Biochemist: How does a nanobody grip a surface where prolines and aromatic rings lie among glutamines and charged glutamates? That is the problem posed by this site on a bacterial YprB ribonuclease H-like domain-containing protein.

The target is: MAGKKTKEVIFDVETQKWFDEIDSENHADLGVSIVSVYSRQLDGDFTESQGQMQSFWEDEITQMWPLFQEADRVIGFNSIGFDVPVLIPYAAFPLTKLPHFDIMAKVKEVLGHRLSLDAIAKETLKRQKTETGAMGVELWKRGDKESLARLQRYCEADVAITRDIYDIGLKEKQLKYKDKWNSLRTFEVDFSYPAPDPVSQAGLF

The starting nanobody is: QVQLQESGGGLVQAGGSLRLSCAASGSSVSLYAITWYRQAPGKQREWVATMSPSGTTQYASSVEGRFTLSRDNAKNTVYLQMNSLKPEDTAVYYCNLFRKRKFYWGQGTQVTVSS

Folding the sequences together gives this model.
């Protein structure tokens, strides 16, 4: 029989509002415009199967949760600090207890400071982001067909960048960026899955 | 107003079957995703199954192959057919619907599976 494959989701959230437009500091008040989700399976040699990009507008969000609840990792960039808090009102289950993997948190563990997704993508992938979060809110507010199509493409592009950075960290165990002196830096990361908990294995018998 | 009512719970022996119903009023079950959750005493609420507006279904791995969703639009009702029941399926079962940033829940129906 084929071995069990690891299920992963990589996601990004765009919001309807930004913090200067709400009377609180509560992420839950920002509102979701769109979530893009890349779902896949990986085997033991990191061969992907069933890779699929899907996007879910605010009224469709509950249809994405099955992908998240069956995943072995829920991968994002600053997702613990931003995307998850924004999504709390849309989840009828304990969203924070999913197996979140936040690339920004891993970078901070190694470097002692944060990096933007774009800073990592430029040197690790030789790609650049073309849009900002403020632009995502602007596109949502325009609301015409072309603006919403552009918003979806932007959100899906960020998911693809996040996935590709995650894959390099997983397979090559290092990422790259330019520091404040414009010098190229390479640093090691460990994106491997943790070993099974010995207590849980013993609890099987 | 959107209202959901679960029914069909009860006491059943392991290996038995039950069919739960989620009857809706104030909204059509074909316009929004309908999701079943369950909660056992002392445990967190667990996702069970989801039916999309288009009628596609997804199941938690713990119930896949044993539980089946169906929908009757004329009765505005979603059914959860539960076969090969196990004691670990014992829980209060809830259906919900998400519309315009608000969850609508039924009151729940108790399923108890004896060994």
């Amino acid at each position: 029989m084929a071995g069990k494959k690891t299920k992963e989701v990589i996601f990004d959230v765009e919001t309807q509002k930004w913090f200067d437009e709400i009377d609180s500091e509560n992420h839950a008040d920002l509102g979701v415009s769109i979530v893009s989700v890349y779902s896949r399976q990986l085997d033991g040699d990191f061969t992907e199967s069933q890779g699929q990009m899907q996007s879910f507008w605010e009224d469709e969000i509950t249809q994405m949760w099955p992908l998240f609840q069956e995943a072995d990792r829920v991968i994002g960039f600053n997702s613990i600090g931003f995307d998850v808090p924004v999504l709390i009102p849309y989840a009828a289950f304990p969203l924070t207890k999913l197996p979140h993997f936040d690339i920004m948190a891993k970078v901070k563990e190694v470097l002692g400071h944060r990096l933007s997704l774009d800073a990592i993508a430029k040197e690790t992938l030789k790609r650049q982001k073309t849009e900002t979060g403020a632009m995502g809110v602007e596109l949502w507010k325009r609301g015409d067909k072309e603006s919403l199509a552009r918003l979806q493409r932007y959100c899906e592009a960020d998911v693809a960048i996040t996935r590709d950075i995650y894959d390099i960290g997983l397979k090559e165990k290092q990422l790259k960026y330019k520091d404040k002196w414009n010098s190229l830096r390479t640093f090691e990361v460990d994106f491997s899955y943790p070993a099974p908990d010995p207590v849980s294995q013993a609890g099987l018998f | 107003q959107v209202q959901l009512q679960e029914s069909g719970g009860g006491l059943v022996q392991a290996g038995g079957s039950l069919r739960l119903s989620c009857a809706a009023s104030g909204s059509s079950v074909s316009l929004y995703a309908i999701t079943w959750y369950r909660q056992a005493p002392g445990k967190q609420r667990e996702w069970v199954a989801t039916m999309s507006p288009s009628g596609t279904t997804q199941y938690a791995s713990s119930v896949e192959g044993r539980f089946t969703l169906s929908r009757d639009n004329a009765k505005n009702t979603v059914y959860l057919q539960m076969n090969s029941l196990k004691p670990e399926d014992t829980a209060v079962y809830y259906c919900n619907l998400f519309r315009k940033r608000k969850f609508y829940w039924g009151q729940g129906t108790q399923v108890t599976v004896s060994s």

Structural biologist: It has to cover nonpolar groups while leaving polar ones a partner or access to water. Every structure here, and every gain, loss or tie, is computed rather than measured. Numbering runs sequentially along each chain, not by an antibody scheme.

Biochemist: In the binder's CDR1, Ala33 rests against target Gln63. What is the expected affinity change for Ala33→Asp?

Structural biologist: A large decrease. No reliable binding arrangement emerges, perhaps because a carboxylate is costly to strip of water here.

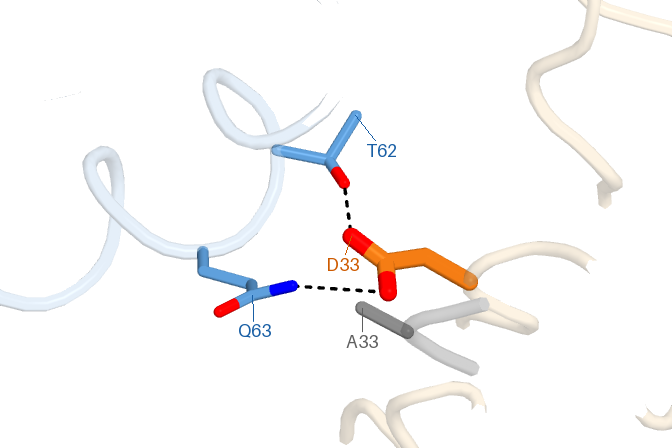
Ala33→Asp, with the old side chain gray, the new one orange, and target Thr62 and Gln63 blue. Here and below, any dashes link polar atoms that lie close in one sampled model; the text counts only contacts that most of the models share.

Biochemist: Phe103 in CDR3 contacts target Thr62, Tyr90, Ala91 and Ala92. By your best estimate, does Phe103→His strengthen, weaken or preserve binding?

Structural biologist: Preserves it, by this estimate. Histidine keeps the alanine contacts and hydrogen-bonds to the target's Pro89 backbone, possibly offsetting the lost packing. Only improvements are carried forward, so the parent sequence stays.

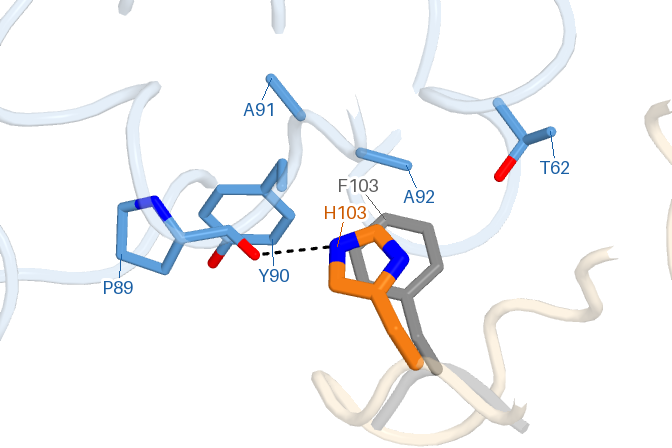
Phe103→His beside target Thr62 and Pro89 through Ala92.

Biochemist: Thr50 in CDR2 just grazes target Pro66. Say whether Thr50→Ala raises binding.

Structural biologist: It doesn't; it lowers predicted binding. Alanine makes no lasting contact, while binder Trp47 loses target Gln69 and binder Gln58 loses Pro66. Threonine may support those neighbors.

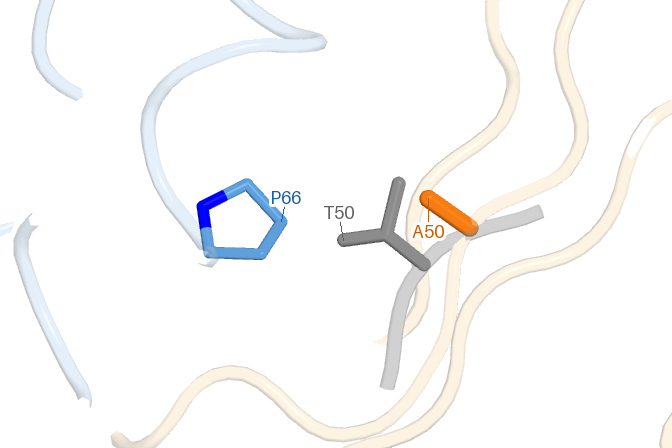
Thr50→Ala near target Pro66.

Biochemist: Back to binder Phe103, against target Thr62 and Tyr90 through Ala92. What change is expected from Phe103→Ser?

Structural biologist: A large drop in predicted affinity, with no dependable docking. Serine is probably too small and polar to replace the ring.

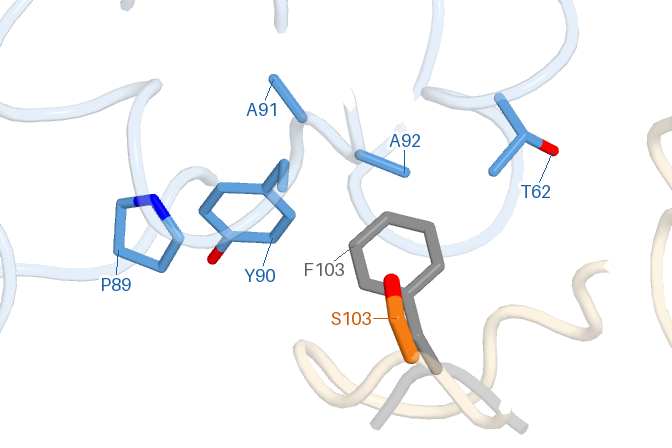
Phe103→Ser with target Thr62, Tyr90 and Ala92.

Biochemist: Would you estimate that Ala33→His, at the binder's contact with target Gln63, strengthens, weakens or preserves binding?

Structural biologist: Weakens it greatly, by this estimate. The mutant cannot be placed with confidence. Taken with aspartate, that suggests little tolerance for larger, polar side chains here.

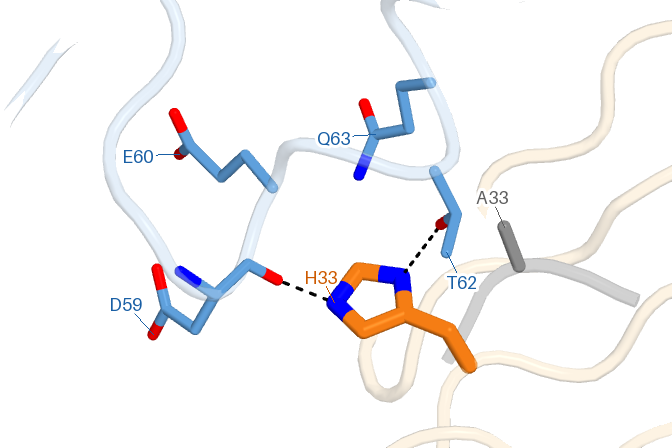
Ala33→His near target Asp59, Glu60, Thr62 and Gln63.

Biochemist: Phe98 in CDR3 lies against target Thr62 and Tyr90. Does Phe98→Thr raise binding?

Structural biologist: It doesn't; predicted binding is flat. Threonine keeps only Thr62. Binder Arg45 and Arg101 lose hydrogen bonds, and Arg101 loses packing against target Glu58. New contacts, from binder Ala33 to target Thr62 and from Arg101 to target Pro89, may compensate.

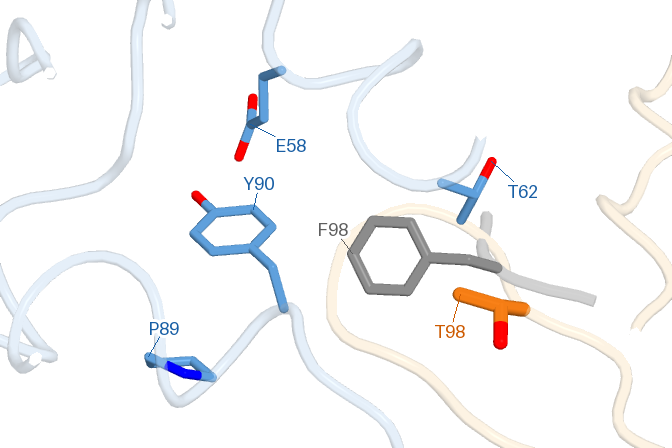
Phe98→Thr among target Glu58, Thr62, Pro89 and Tyr90.

Biochemist: Ile34 in CDR1 has no persistent target contact. What is the expected affinity change for Ile34→Met?

Structural biologist: A predicted decrease. Methionine makes no lasting contact either, so the interface doesn't explain it. The nanobody's internal packing might be disturbed.

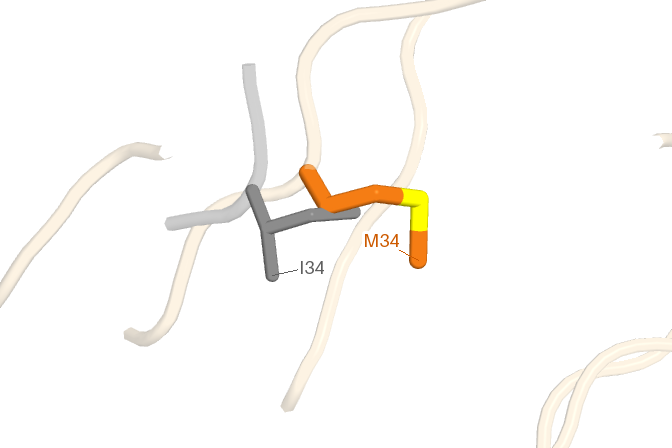
Ile34→Met, with no target residue close enough to draw.

Biochemist: What is your estimate for Phe103→Val, replacing the binder's ring against target Thr62 and Tyr90 through Ala92: stronger, weaker or unchanged?

Structural biologist: Much weaker, by this estimate, and without a trustworthy complex. Hydrophobicity alone seems insufficient, since short, branched valine lacks the ring's reach and flat face.

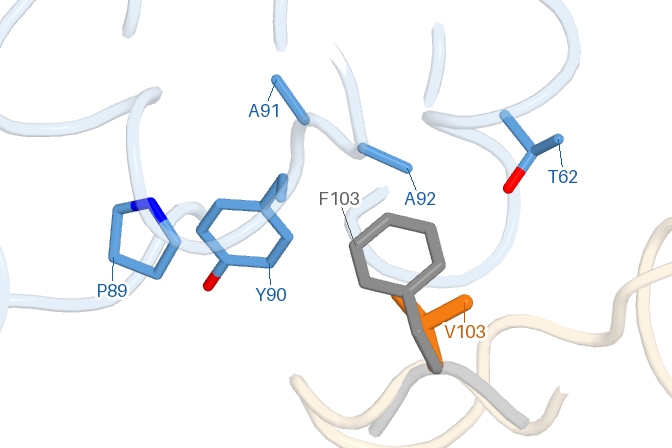
Phe103→Val facing target Thr62, Tyr90 and Ala92.

Biochemist: Pro53 in CDR2 only brushes target Gln63. Say whether Pro53→Ala raises binding.

Structural biologist: It doesn't; modelled binding falls. Alanine still brushes Gln63, but binder Arg45 loses its hydrogen bond to the target's Ala92 backbone, and binder Phe103 loses target Thr62. Proline's rigidity may help seat the whole binding face.

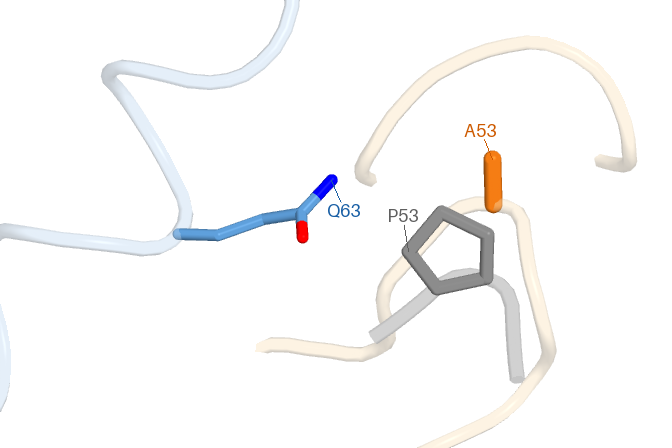
Pro53→Ala beside target Gln63.

Biochemist: Gln58 in CDR2 sits against target Pro66. How is affinity expected to change with Gln58→His?

Structural biologist: It is predicted to increase, and this mutant becomes the parent sequence. Histidine touches the same proline, so the contacts alone don't show why. A flat imidazole may fit against the proline ring better than a flexible amide does.

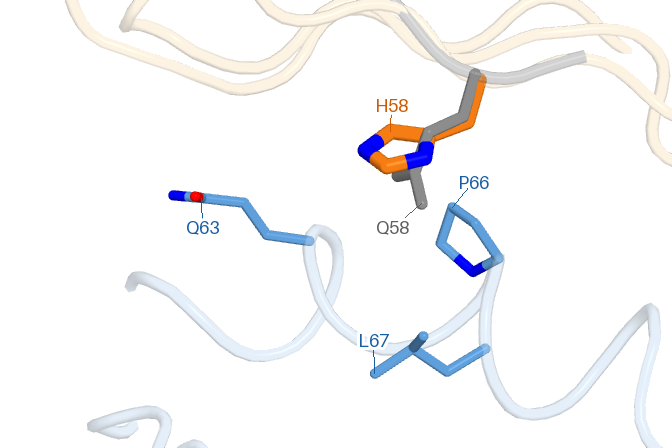
Gln58→His near target Gln63, Pro66 and Leu67.

Biochemist: With His58 in place, binder Phe103 still contacts target Thr62 and Tyr90 through Ala92. Does Phe103→His strengthen, weaken or preserve binding here?

Structural biologist: Weakens, by this estimate. Histidine again bonds to the target's Pro89 backbone and loses Thr62, though it keeps Tyr90 this time. The contacts don't explain the difference from the earlier tie, but a neutral mutation need not stay neutral in another parent sequence.

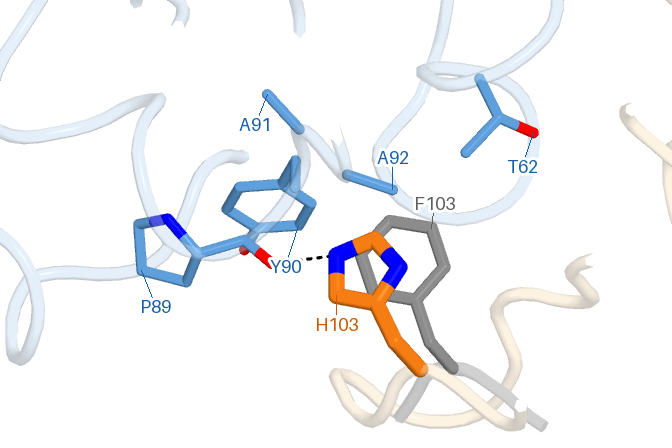
Phe103→His with target Thr62 and Pro89 through Ala92.

Biochemist: Arg101 in CDR3 hydrogen-bonds to target Gln16 and lies against Glu58, forming a salt bridge. Does Arg101→Tyr raise binding?

Structural biologist: No, it lowers computed binding. Tyrosine bonds to the target's Ala28 backbone and touches Tyr90, but that apparently cannot repay the loss of arginine's charge pairing and hydrogen bond.

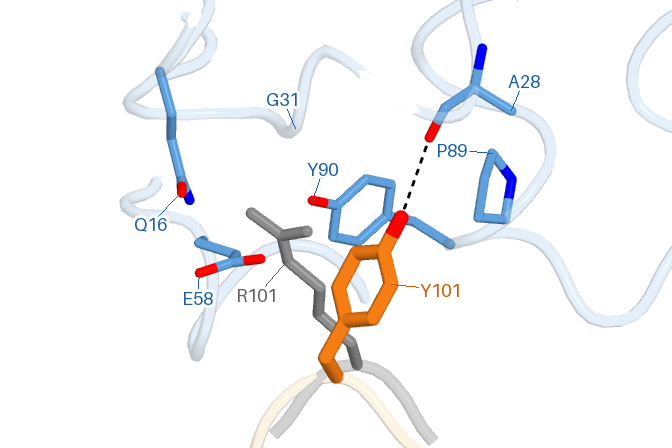
Arg101→Tyr among target Gln16, Ala28, Glu58 and Tyr90.

Biochemist: Binder Phe98 spans target Thr62 and Tyr90. What affinity change do you expect for Phe98→Leu?

Structural biologist: A large predicted decrease. Leucine keeps Tyr90, but both it and binder Phe103 lose Thr62. The tolerated threonine kept Thr62, so that contact may matter more than hydrophobicity, although the parent sequences differ.

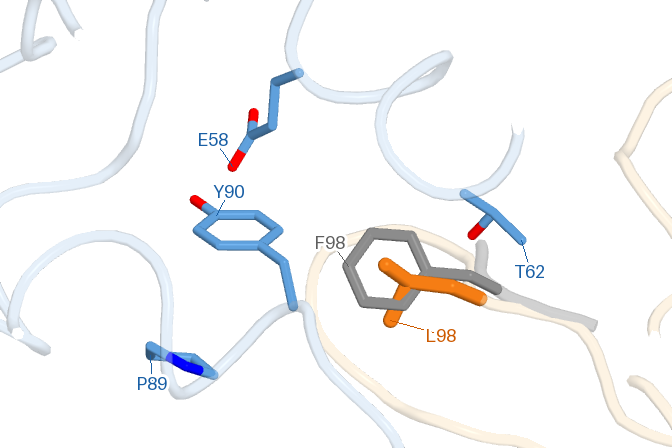
Phe98→Leu among target Glu58, Thr62, Pro89 and Tyr90.

Biochemist: Phe103→Tyr adds a hydroxyl to the binder's ring beside target Thr62 and Tyr90 through Ala92. Is your estimate stronger, weaker or preserved binding?

Structural biologist: Far weaker, by this estimate. No convincing placement emerges. The hydroxyl may crowd the ring's tip or be costly to bury.

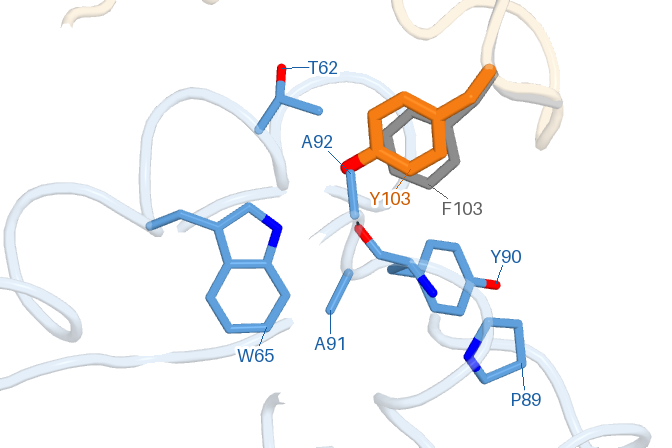
Phe103→Tyr near target Thr62, Trp65, Tyr90 and Ala92.

Biochemist: In the current parent sequence, binder Thr50 rests on target Pro66. Say whether Thr50→Leu raises binding.

Structural biologist: It doesn't; predicted binding is level, so threonine stays. Leucine keeps Pro66, and binder Arg101 picks up target Tyr90. Given alanine's result, some bulk seems useful here, while the hydroxyl seems dispensable.

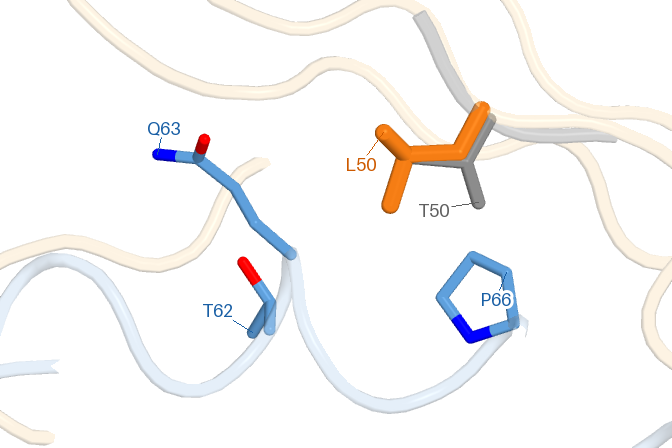
Thr50→Leu beside target Thr62, Gln63 and Pro66.

Biochemist: Ser52 in CDR2 scarcely reaches target Gln63. What is the expected affinity change for Ser52→Met?

Structural biologist: A predicted increase, so Met52 joins His58 in the parent sequence. Methionine lies across target Gln63 and Pro66. Its long, flexible side chain probably covers surface that serine leaves open, outweighing a lost hydrogen bond from the binder's Ser61 backbone to target Glu70.

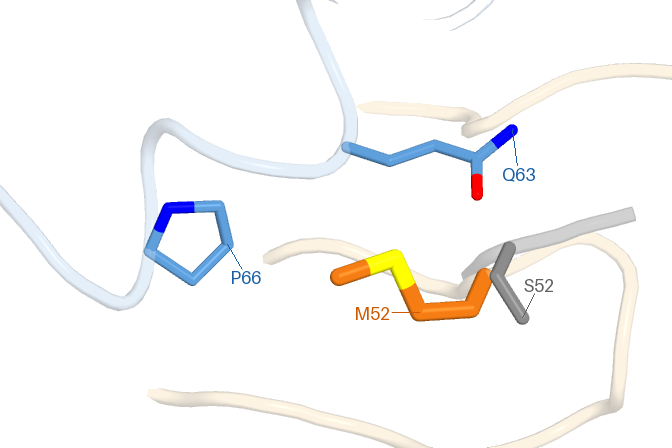
Ser52→Met beside target Gln63 and Pro66.

Biochemist: Binder Pro53 now sits against target Gln63. Would Pro53→Arg strengthen, weaken or preserve binding?

Structural biologist: Weaken it, by this estimate. Arginine keeps Gln63 and adds a salt bridge to target Glu60. As with alanine, losing proline's restraint on the loop may be the cost, and a salt bridge need not repay it.

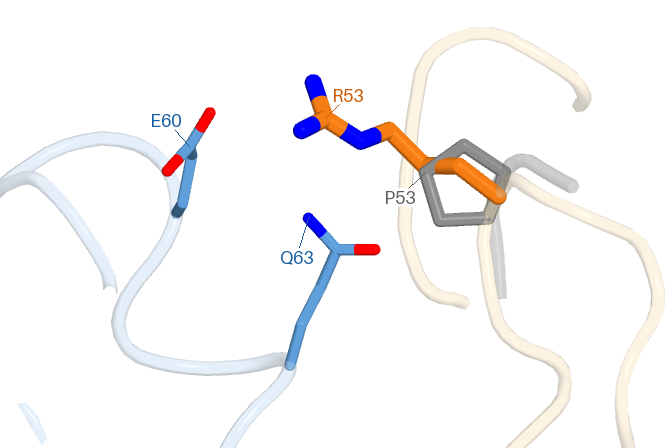
Pro53→Arg near target Glu60 and Gln63.

Biochemist: With Met52 present, binder Phe103 retains target Thr62 and Tyr90 through Ala92. Does Phe103→Tyr raise binding in this parent sequence?

Structural biologist: It doesn't; predicted binding falls sharply. Tyrosine keeps those contacts and even hydrogen-bonds to the backbones of Tyr90 and Ala92, so the contacts don't account for the loss. Accommodating the hydroxyl may cost more than its bonds return.

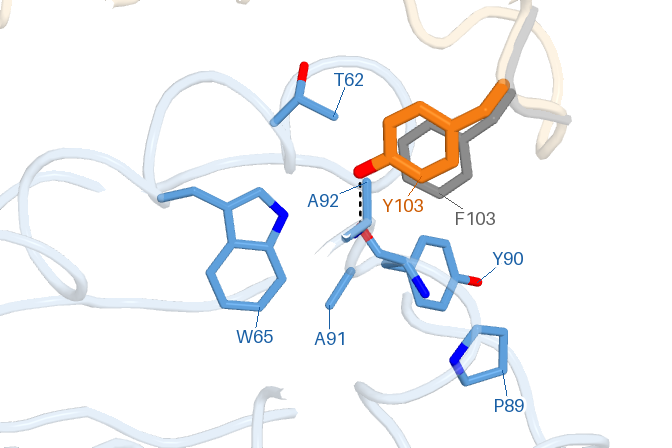
Phe103→Tyr among target Thr62, Trp65 and Pro89 through Ala92.

Biochemist: Which design comes out best overall?

Structural biologist: Ser52→Met + Gln58→His, predicted to bind far better than the starting nanobody.

Its sequence is: QVQLQESGGGLVQAGGSLRLSCAASGSSVSLYAITWYRQAPGKQREWVATMMPSGTTHYASSVEGRFTLSRDNAKNTVYLQMNSLKPEDTAVYYCNLFRKRKFYWGQGTQVTVSS

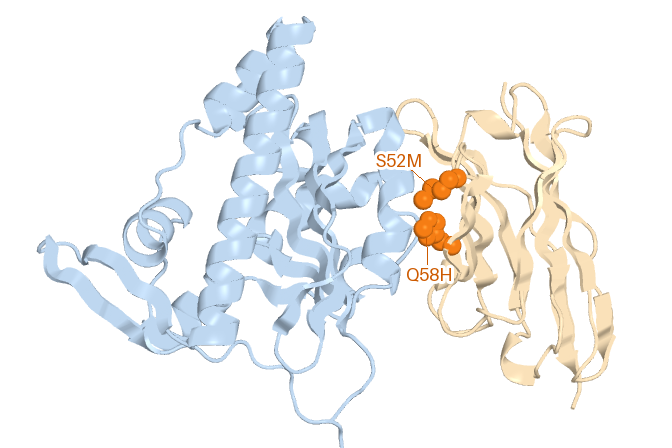
The final complex, with the target pale blue, the binder pale orange, and Met52 and His58 as orange spheres.

Biochemist: So what does this target want from a binder?

Structural biologist: The predictions favor fuller packing around target Gln63 and Pro66, supplied by the binder's long Met52, the rings of His58 and Trp47, and more bulk than alanine at position 50. On the target's Tyr90 to Pro94 stretch, they favor the plain aromatic ring of binder Phe103. Framework Tyr37, Gln44, Arg45 and Trp105 also contact that stretch, though they, like Trp47, are untested by mutation. Binder position 98 appears to need contact with target Thr62, and position 101 suits a positive hydrogen-bond donor facing target Glu58 and Gln16.

The predictions also favor keeping the binder's small Ala33, its Ile34 and its rigid Pro53. They argue against leucine at 98, against shrinking or hydroxylating Phe103, and against assuming that an extra hydrogen bond or salt bridge makes up for a poorer fit.